# Fitting a helical minibinder to RecU

A binder that covers both greasy and polar side chains has two tasks: it must shield the first from water and replace the hydrogen bonds that water offered the second. This site on the Holliday junction resolvase RecU from Spiroplasma posed both, with methionine, phenylalanine and valine lying along a helix beside asparagine, histidine and lysine. The binder was a 75-residue miniprotein.

Target sequence: MKWNLNKGMFLETVINHANKYYLNNNIALVSKINVNINLVKIEDKQITKANFSQNFNCDYIGLFQGTYLEFEAKETYKDHFSFINLKKHQEEKLVSVTQNFGLGFVIIYFHNFDQYFCVNILKLVWQAKENKKIPYLWFKENAIEIFMKNGLLLDYLSGVSRLINCI

Starting design: SKTASIAEKLIEKLKKDKKNRRLIKKLLKAIEDFSGGDIAEEFYDALMNGDDENAERILKRLFEEHPDLFEEFED

Predicted structure:
Amino acid sequence: MKWNLNKGMFLETVINHANKYYLNNNIALVSKINVNINLVKIEDKQITKANFSQNFNCDYIGLFQGTYLEFEAKETYKDHFSFINLKKHQEEKLVSVTQNFGLGFVIIYFHNFDQYFCVNILKLVWQAKENKKIPYLWFKENAIEIFMKNGLLLDYLSGVSRLINCI
Amino acid sequence: SKTASIAEKLIEKLKKDKKNRRLIKKLLKAIEDFSGGDIAEEFYDALMNGDDENAERILKRLFEEHPDLFEEFED
Repeated sequence: MKWNLNKGMFLETVINHANKYYLNNNIALVSKINVNINLVKIEDKQITKANFSQNFNCDYIGLFQGTYLEFEAKETYKDHFSFINLKKHQEEKLVSVTQNFGLGFVIIYFHNFDQYFCVNILKLVWQAKENKKIPYLWFKENAIEIFMKNGLLLDYLSGVSRLINCI
Repeated sequence: SKTASIAEKLIEKLKKDKKNRRLIKKLLKAIEDFSGGDIAEEFYDALMNGDDENAERILKRLFEEHPDLFEEFED
């Protein structure tokens, strides 16, 4: 395998670092959700049998200034976002979060432009009805661009604040 | 050594240009693939905190364990 593959977890690494910063400065609590398992059997205080449960949550959940957050982080080397990359249960969960007065949103990184956007799920779902391939230009015109501070800290909560204020 | 020299040069390059996304992504990808995702996060944190010693340590180990990577990072 070539080490220089374009496929990676860059956005996830950047967001995980930002989440540590937010926690350490008492700004927000945001956690990455790992694999869900059902515990089937416990013997002598050890799990001896488990199976994978349905992953109902998105990648990240959090609490920011009293608002429940749930979101997906997506990155692409294309000049568009393919809405099919958001699984149906993820879409449904983010919509439900927003309908219950939390914020369901997506962070999208475009490698070719080195630009990050956040967008609430309802706006994204509405646009996907017209075209499942949502072009970069649409995000420039309709999403909230978020920026690195000091070159390495993605300040995505500034975008989240704007999304909350627009609801 | 060659590993120490390459690691120092790469860290100095990143310190001079924190917007060098191509190099940051290339290094993170190599660290993810050959050292692990936890080490990649540690490297990113070290860069952010100005912890040059830890960032260099991670790169030195990467190149010591995977010397075939030297060619990918020599200009």

At the start, binder helix 2 placed L28 against target F10 and T13, while K25 hydrogen-bonded to target Y109 and H111. From helix 3, Y44 and M48 lay between the target helix and the loop bearing L152, and E41 and D45 faced target N16, H17 and K20. Several binder residues also touched target W3.

All structures and outcomes here were predicted by computer, and none was measured. Each trial began from the best design so far and was compared with it, and mutations were carried forward only if the variant ranked better.

## Trial 1: K26Q and F34K

This pair was predicted to boost binding and was kept. Binder K26 and F34, on helix 2, had both rested against target W3, and neither replacement held a lasting contact. Binder Y44 also lost its hydrogen bond to the backbone of target L152. These losses do not explain the gain, but they suggest that the W3 contacts were dispensable.

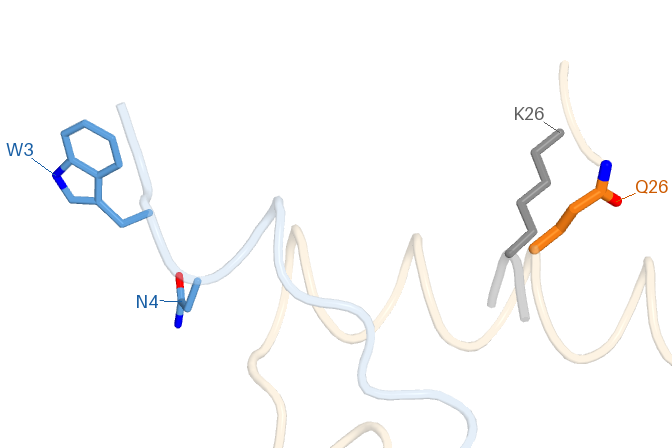
K26Q near target W3 and N4, with the old side chain gray, the new one orange and target residues blue. These views use one predicted model apiece and draw its polar contacts as dashes; the text goes by what most predictions agree on, which may be fewer bonds.

## Trial 2: K29I, E41T and D45H

Predicted affinity was far lower, and the variant could not be placed reliably on the target. Binder E41 and D45 had hydrogen-bonded to target N16 and H17, respectively, and both had formed salt bridges with K20. Removing both acids may have cost more than K29I, at a position with no persistent contact.

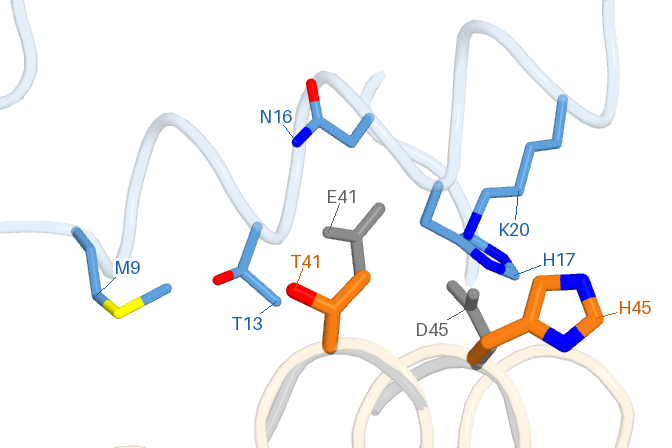
E41T and D45H overlaid on the earlier pose, near target N16, H17 and K20.

## Trial 3: R21Y, L28M and E41R

The variant ranked far worse, with no dependable binding arrangement. Binder R21 had grazed the region around target D114, and L28 had lain against F10. An arginine at 41 would bring positive charge toward target K20, a plausible penalty, though the other mutations could also have contributed.

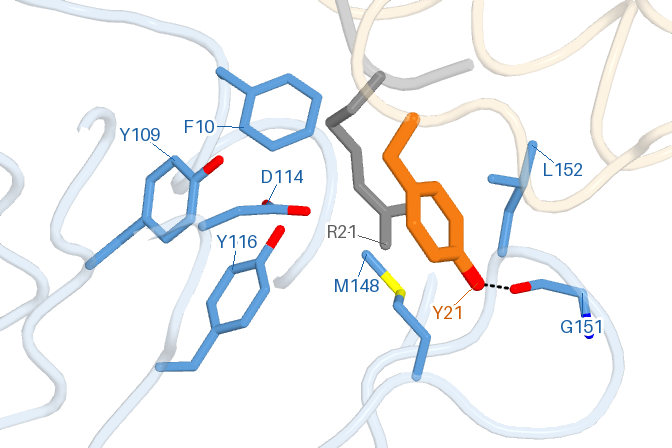
R21Y near target F10, D114, Y116, M148 and G151.

## Trial 4: I24P and D45I

Predicted binding was much weaker, and the docking was uncertain. Binder I24 had only brushed target F10, but proline lacks a backbone NH and may have distorted helix 2. Isoleucine at 45 could offer neither the hydrogen bond to target H17 nor the salt bridge to K20.

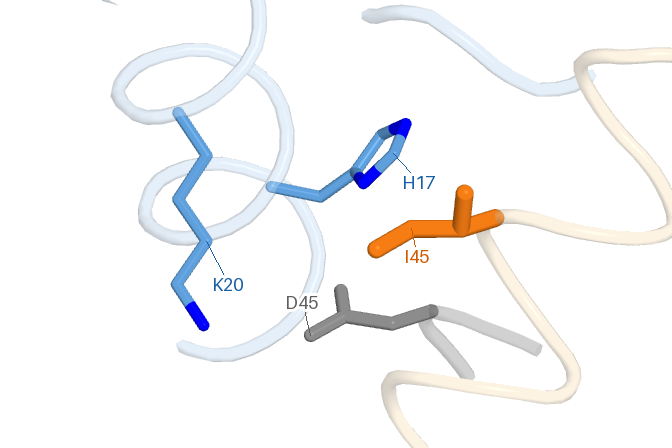
D45I beside target H17 and K20.

## Trial 5: K18T and G37Q

These mutations were predicted to diminish binding sharply. On helix 3, binder G37 had skimmed target M9, and the glutamine added a hydrogen bond to T13. However, the binder's loop residue 18 lost contact with target L152, and K25 no longer nestled against Y109 and H111. Those losses may have outweighed the new bond.

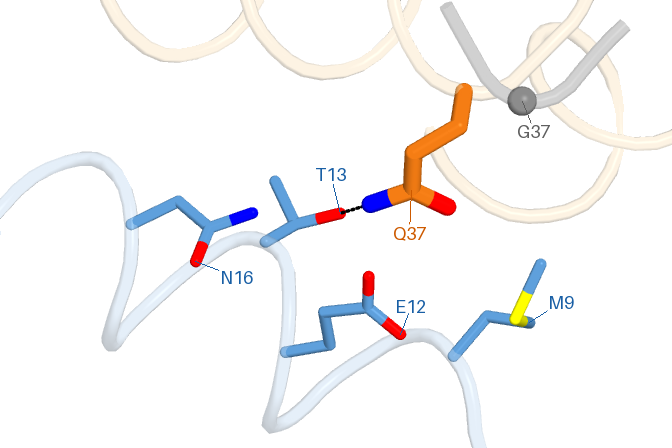
G37Q among target M9, E12, T13 and N16.

## Trial 6: L27M, E32R and D45E

This design was predicted to bind far worse. Binder residue 27 stayed off the interface, and R32 touched target M9 as the glutamate had. The longer E45 kept the salt bridge to target K20 but lost the hydrogen bond to H17, while the binder moved and E41 lost its own bridge. Preserving the charge at 45 had not preserved the polar network.

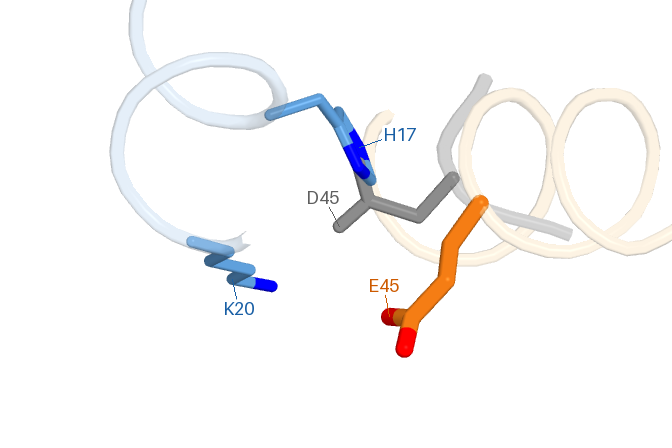
D45E next to target H17 and K20.

## Trial 7: R21Q, D33E, E41A and M48R

The four together ranked far worse and yielded no trustworthy complex. Binder D33 had no regular target partner, but alanine at 41 removed the group that bonded to target N16 and K20. R21Q removed a positive charge near target D114, and M48R introduced one where methionine had covered H17 and L152. No single cause could be isolated.

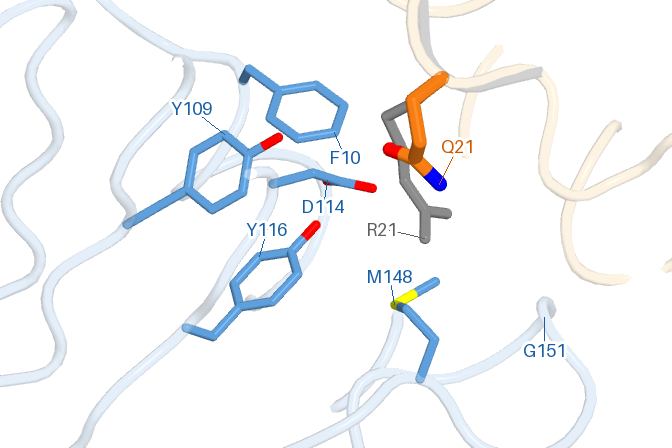
R21Q superimposed on the earlier pose, near target D114, M148 and G151.

## Trial 8: R21E and G37Y

Predicted affinity was again far lower, and the binder's position was unresolved. Glutamate at binder position 21 might repel target D114. Tyrosine at 37 might crowd target M9, which the glycine had approached with no side chain at all.

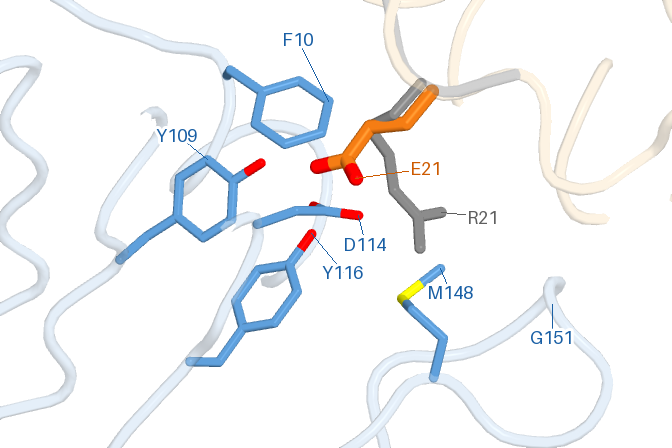
R21E laid onto the earlier pose, near target D114, Y116 and G151.

## Trial 9: I24V, L28I and D45S

The variant was predicted to bind much worse. Binder S45 kept the hydrogen bond to target H17 but gave up the K20 salt bridge. In a displaced pose, V24 reached target L152 and I28 touched F10 and T13, while K25 lost its packing against H111. The β-branched isoleucine may have seated helix 2 differently, but its effect was not tested alone.

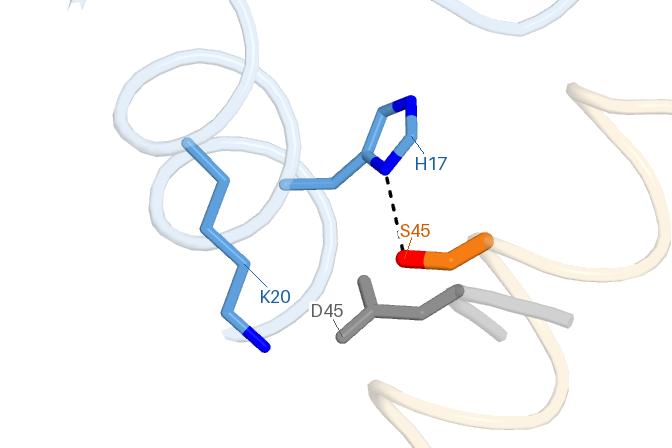
D45S alongside target H17 and K20.

## Trial 10: E32D, D33E and M48L

These substitutions ranked far worse, and no convincing pose emerged. Binder E32 had lain against target M9 and M48 against H17 and L152, while D33 had no stable contact. Shortening the first or branching the second may have spoiled the fit, although all three changes were chemically conservative.

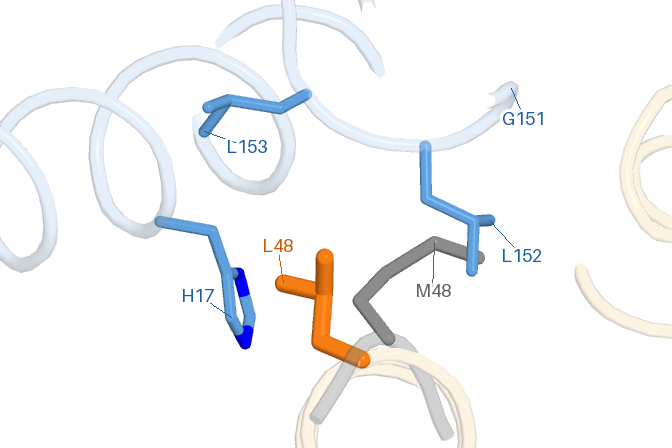
M48L near target H17, G151, L152 and L153.

## Trial 11: K25Y, L28I, K29I and D45N

Predicted binding was far weaker. Binder residue 25 abandoned target Y109 and H111, the tyrosine instead meeting F10, T13, V14 and the L152 backbone. I28 moved from target F10 to H17, I29 reached W3 and T13, and N45 fell out of contact. The binder had slid, and its new nonpolar contacts apparently did not repay the polar ones lost.

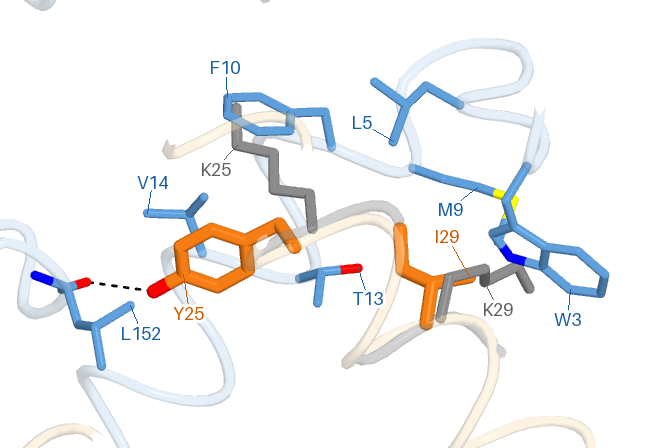
K25Y and K29I near target W3, F10, T13, V14 and L152, with the old binder laid onto the new pose.

## Trial 12: I24V, G37K and D45E

The combination was predicted to diminish binding greatly. Binder V24 reached target L152, and K37 lay against M9 and gained a salt bridge to E12. As in trial 6, however, E45 lost the hydrogen bond to target H17 and E41 lost its bridge to K20. The repetition suggests that glutamate was too long for position 45.

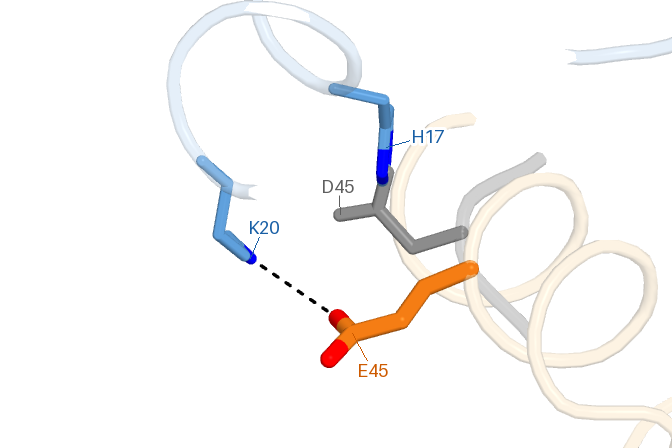
D45E facing target H17 and K20.

## Trial 13: D33S and Y44F

This pair ranked far worse and left the binding mode in doubt. Binder D33 had not engaged the target, whereas Y44 had covered T13, V14 and H17. Phenylalanine kept the ring but lacked the hydroxyl that could bond to the target L152 backbone. That bond was not a steady feature of the best design so far, so the explanation is tentative.

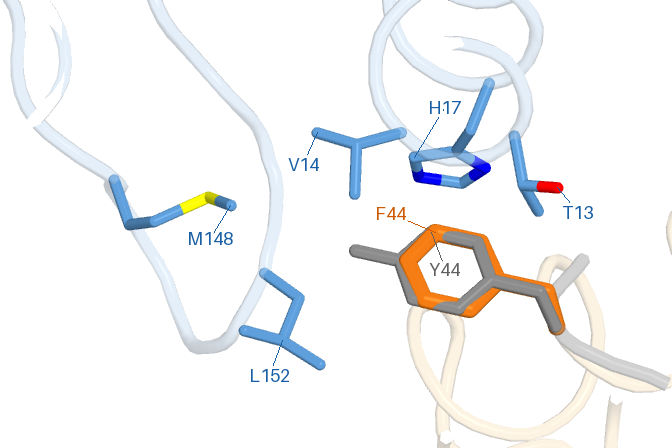
Y44F among target T13, V14, H17 and L152.

## Trial 14: L28A and E41D

Predicted affinity was much lower, with no credible placement of the binder. Alanine at 28 removed most of the side chain that had covered target F10, plausibly leaving a gap. Aspartate at 41 kept the charge that had faced target N16 and K20, but shortened its reach.

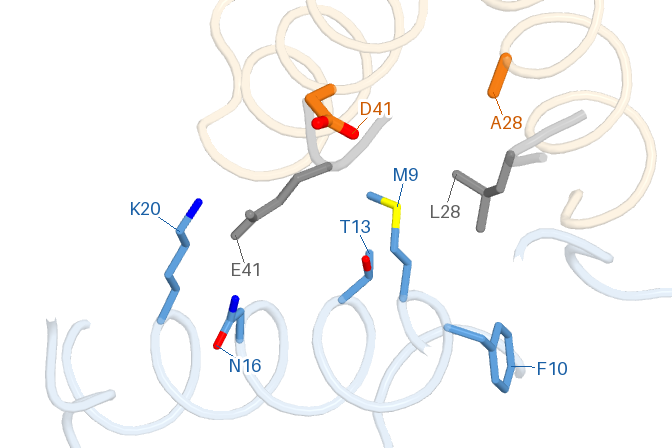
E41D and L28A near target M9, F10, T13, N16 and K20.

## Trial 15: E41D, D45S and M48A

This variant was predicted to bind better and became the best design so far. Binder D41 and S45 kept the hydrogen bonds to target N16 and H17, though both K20 salt bridges disappeared. A48 still touched target H17 and L152, Y44 regained its bond to the L152 backbone, and L28 reached T13.

Three smaller side chains may have let helix 3 settle more snugly. E41D and D45S had each appeared in a poorer variant, alongside a mutation of L28, so those outcomes probably depended on the accompanying changes.

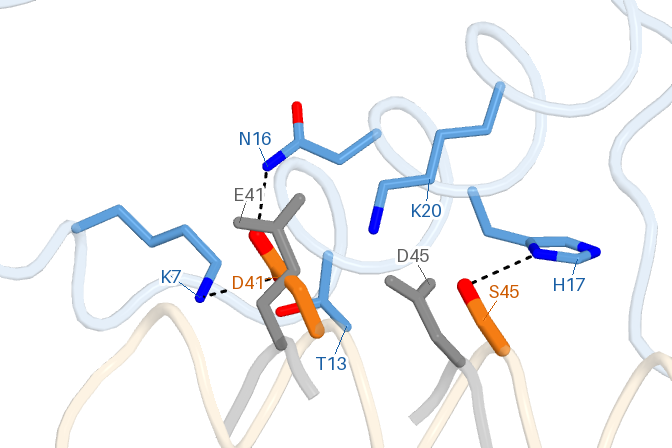
E41D and D45S near target T13, N16, H17 and K20.

## Trial 16: K25R and D41E

Predicted binding was far weaker. Binder R25 retained target F10 and Y109 but lost H111, suggesting that its broad guanidinium fitted less well than lysine's compact amine. The restored E41 still bonded to target N16, but now came close to the like-charged E12 and did not recover the K20 bridge. Either change could have been responsible.

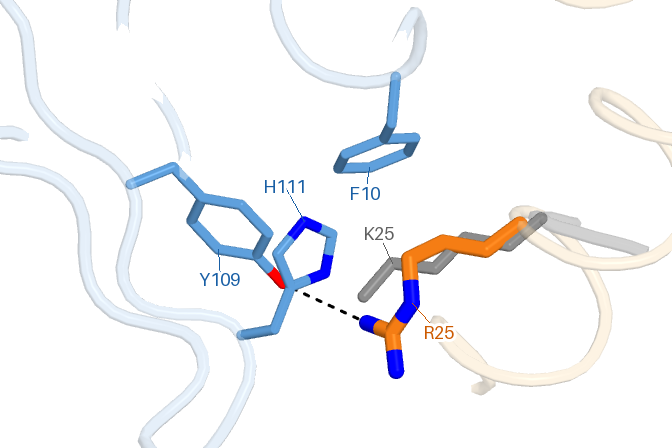
K25R beside target F10, Y109 and H111.

## Trial 17: I24G, K25G and N49D

The variant ranked worse. It adopted a different pose, in which binder D49, formerly an asparagine grazing target H17, hydrogen-bonded to target Y21. The two glycines made only glancing contacts, and the bonds from position 25 to target Y109 and H111 were gone. Adjacent glycines may also have loosened helix 2.

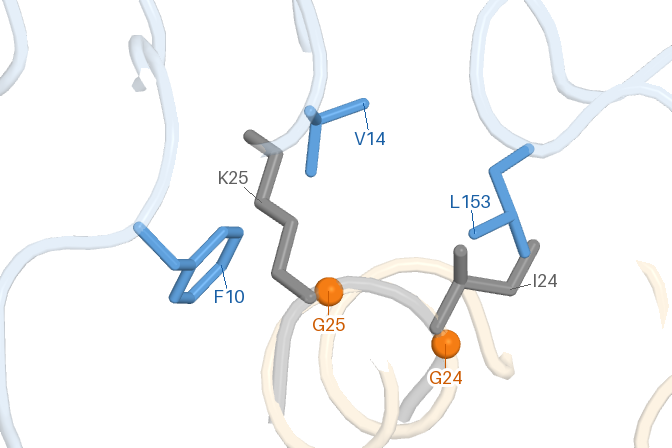
K25G and I24G near target F10, V14 and L153, with the old binder overlaid on the new pose.

## Trial 18: K2P, K29Q, E32H and D52Y

Predicted affinity was higher, and all four mutations were kept. Binder H32 rested against target M9, which the glutamate had by then only brushed. L28 also gained contact with M9, and Q29 lightly touched N6 and M9. P2 and Y52, on helices 1 and 4, stayed off the interface. Better coverage of the methionine is a plausible cause, though no mutation could be credited alone.

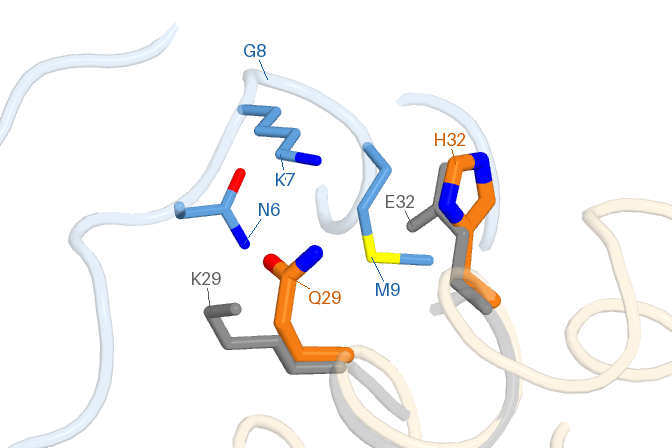
E32H and K29Q near target N6, K7, G8 and M9.

## The final design

The best design overall combined the mutations of trials 1, 15 and 18. It ranked far better than the start, and its interface was predicted with confidence.

Final sequence: SPTASIAEKLIEKLKKDKKNRRLIKQLLQAIHDKSGGDIADEFYSALANGDYENAERILKRLFEEHPDLFEEFED

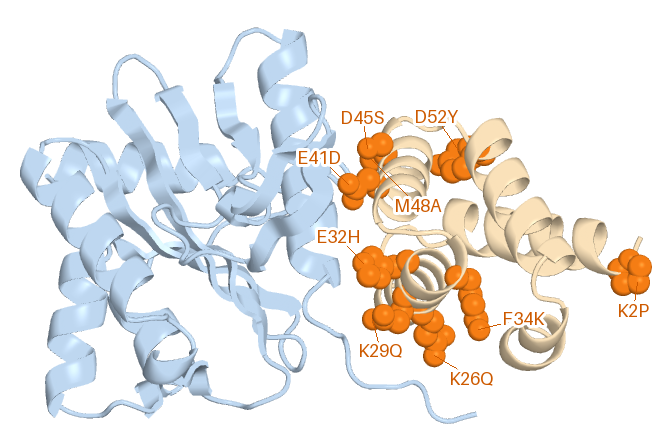
The final complex, with the target pale blue, the binder pale orange and side chains that differ from the start as orange spheres.

## What this target wants from a binder

The predictions favored a nonpolar center, with binder L28 over target M9, F10 and T13, and H32 adding cover for M9. They favored tyrosine at 44, its ring against target T13, V14 and H17 and its hydroxyl within reach of the L152 backbone. At one edge, they favored two basic residues: K25, bonding to target Y109 and H111, and R21, which in the final complex paired with D114 and the G151 backbone.

At the other edge, they favored a set of short side chains: D41 bonding to target N16, S45 to H17 and K20, and A48 against H17 and L152. Salt bridges to target K20 and contacts with W3 were not required.

The predictions disfavored variants that replaced binder R21, K25, L28 or Y44, enlarged G37, put glutamate at 45, or introduced proline or glycine into helix 2. Because mutations always came in groups, these are patterns rather than verdicts on single residues.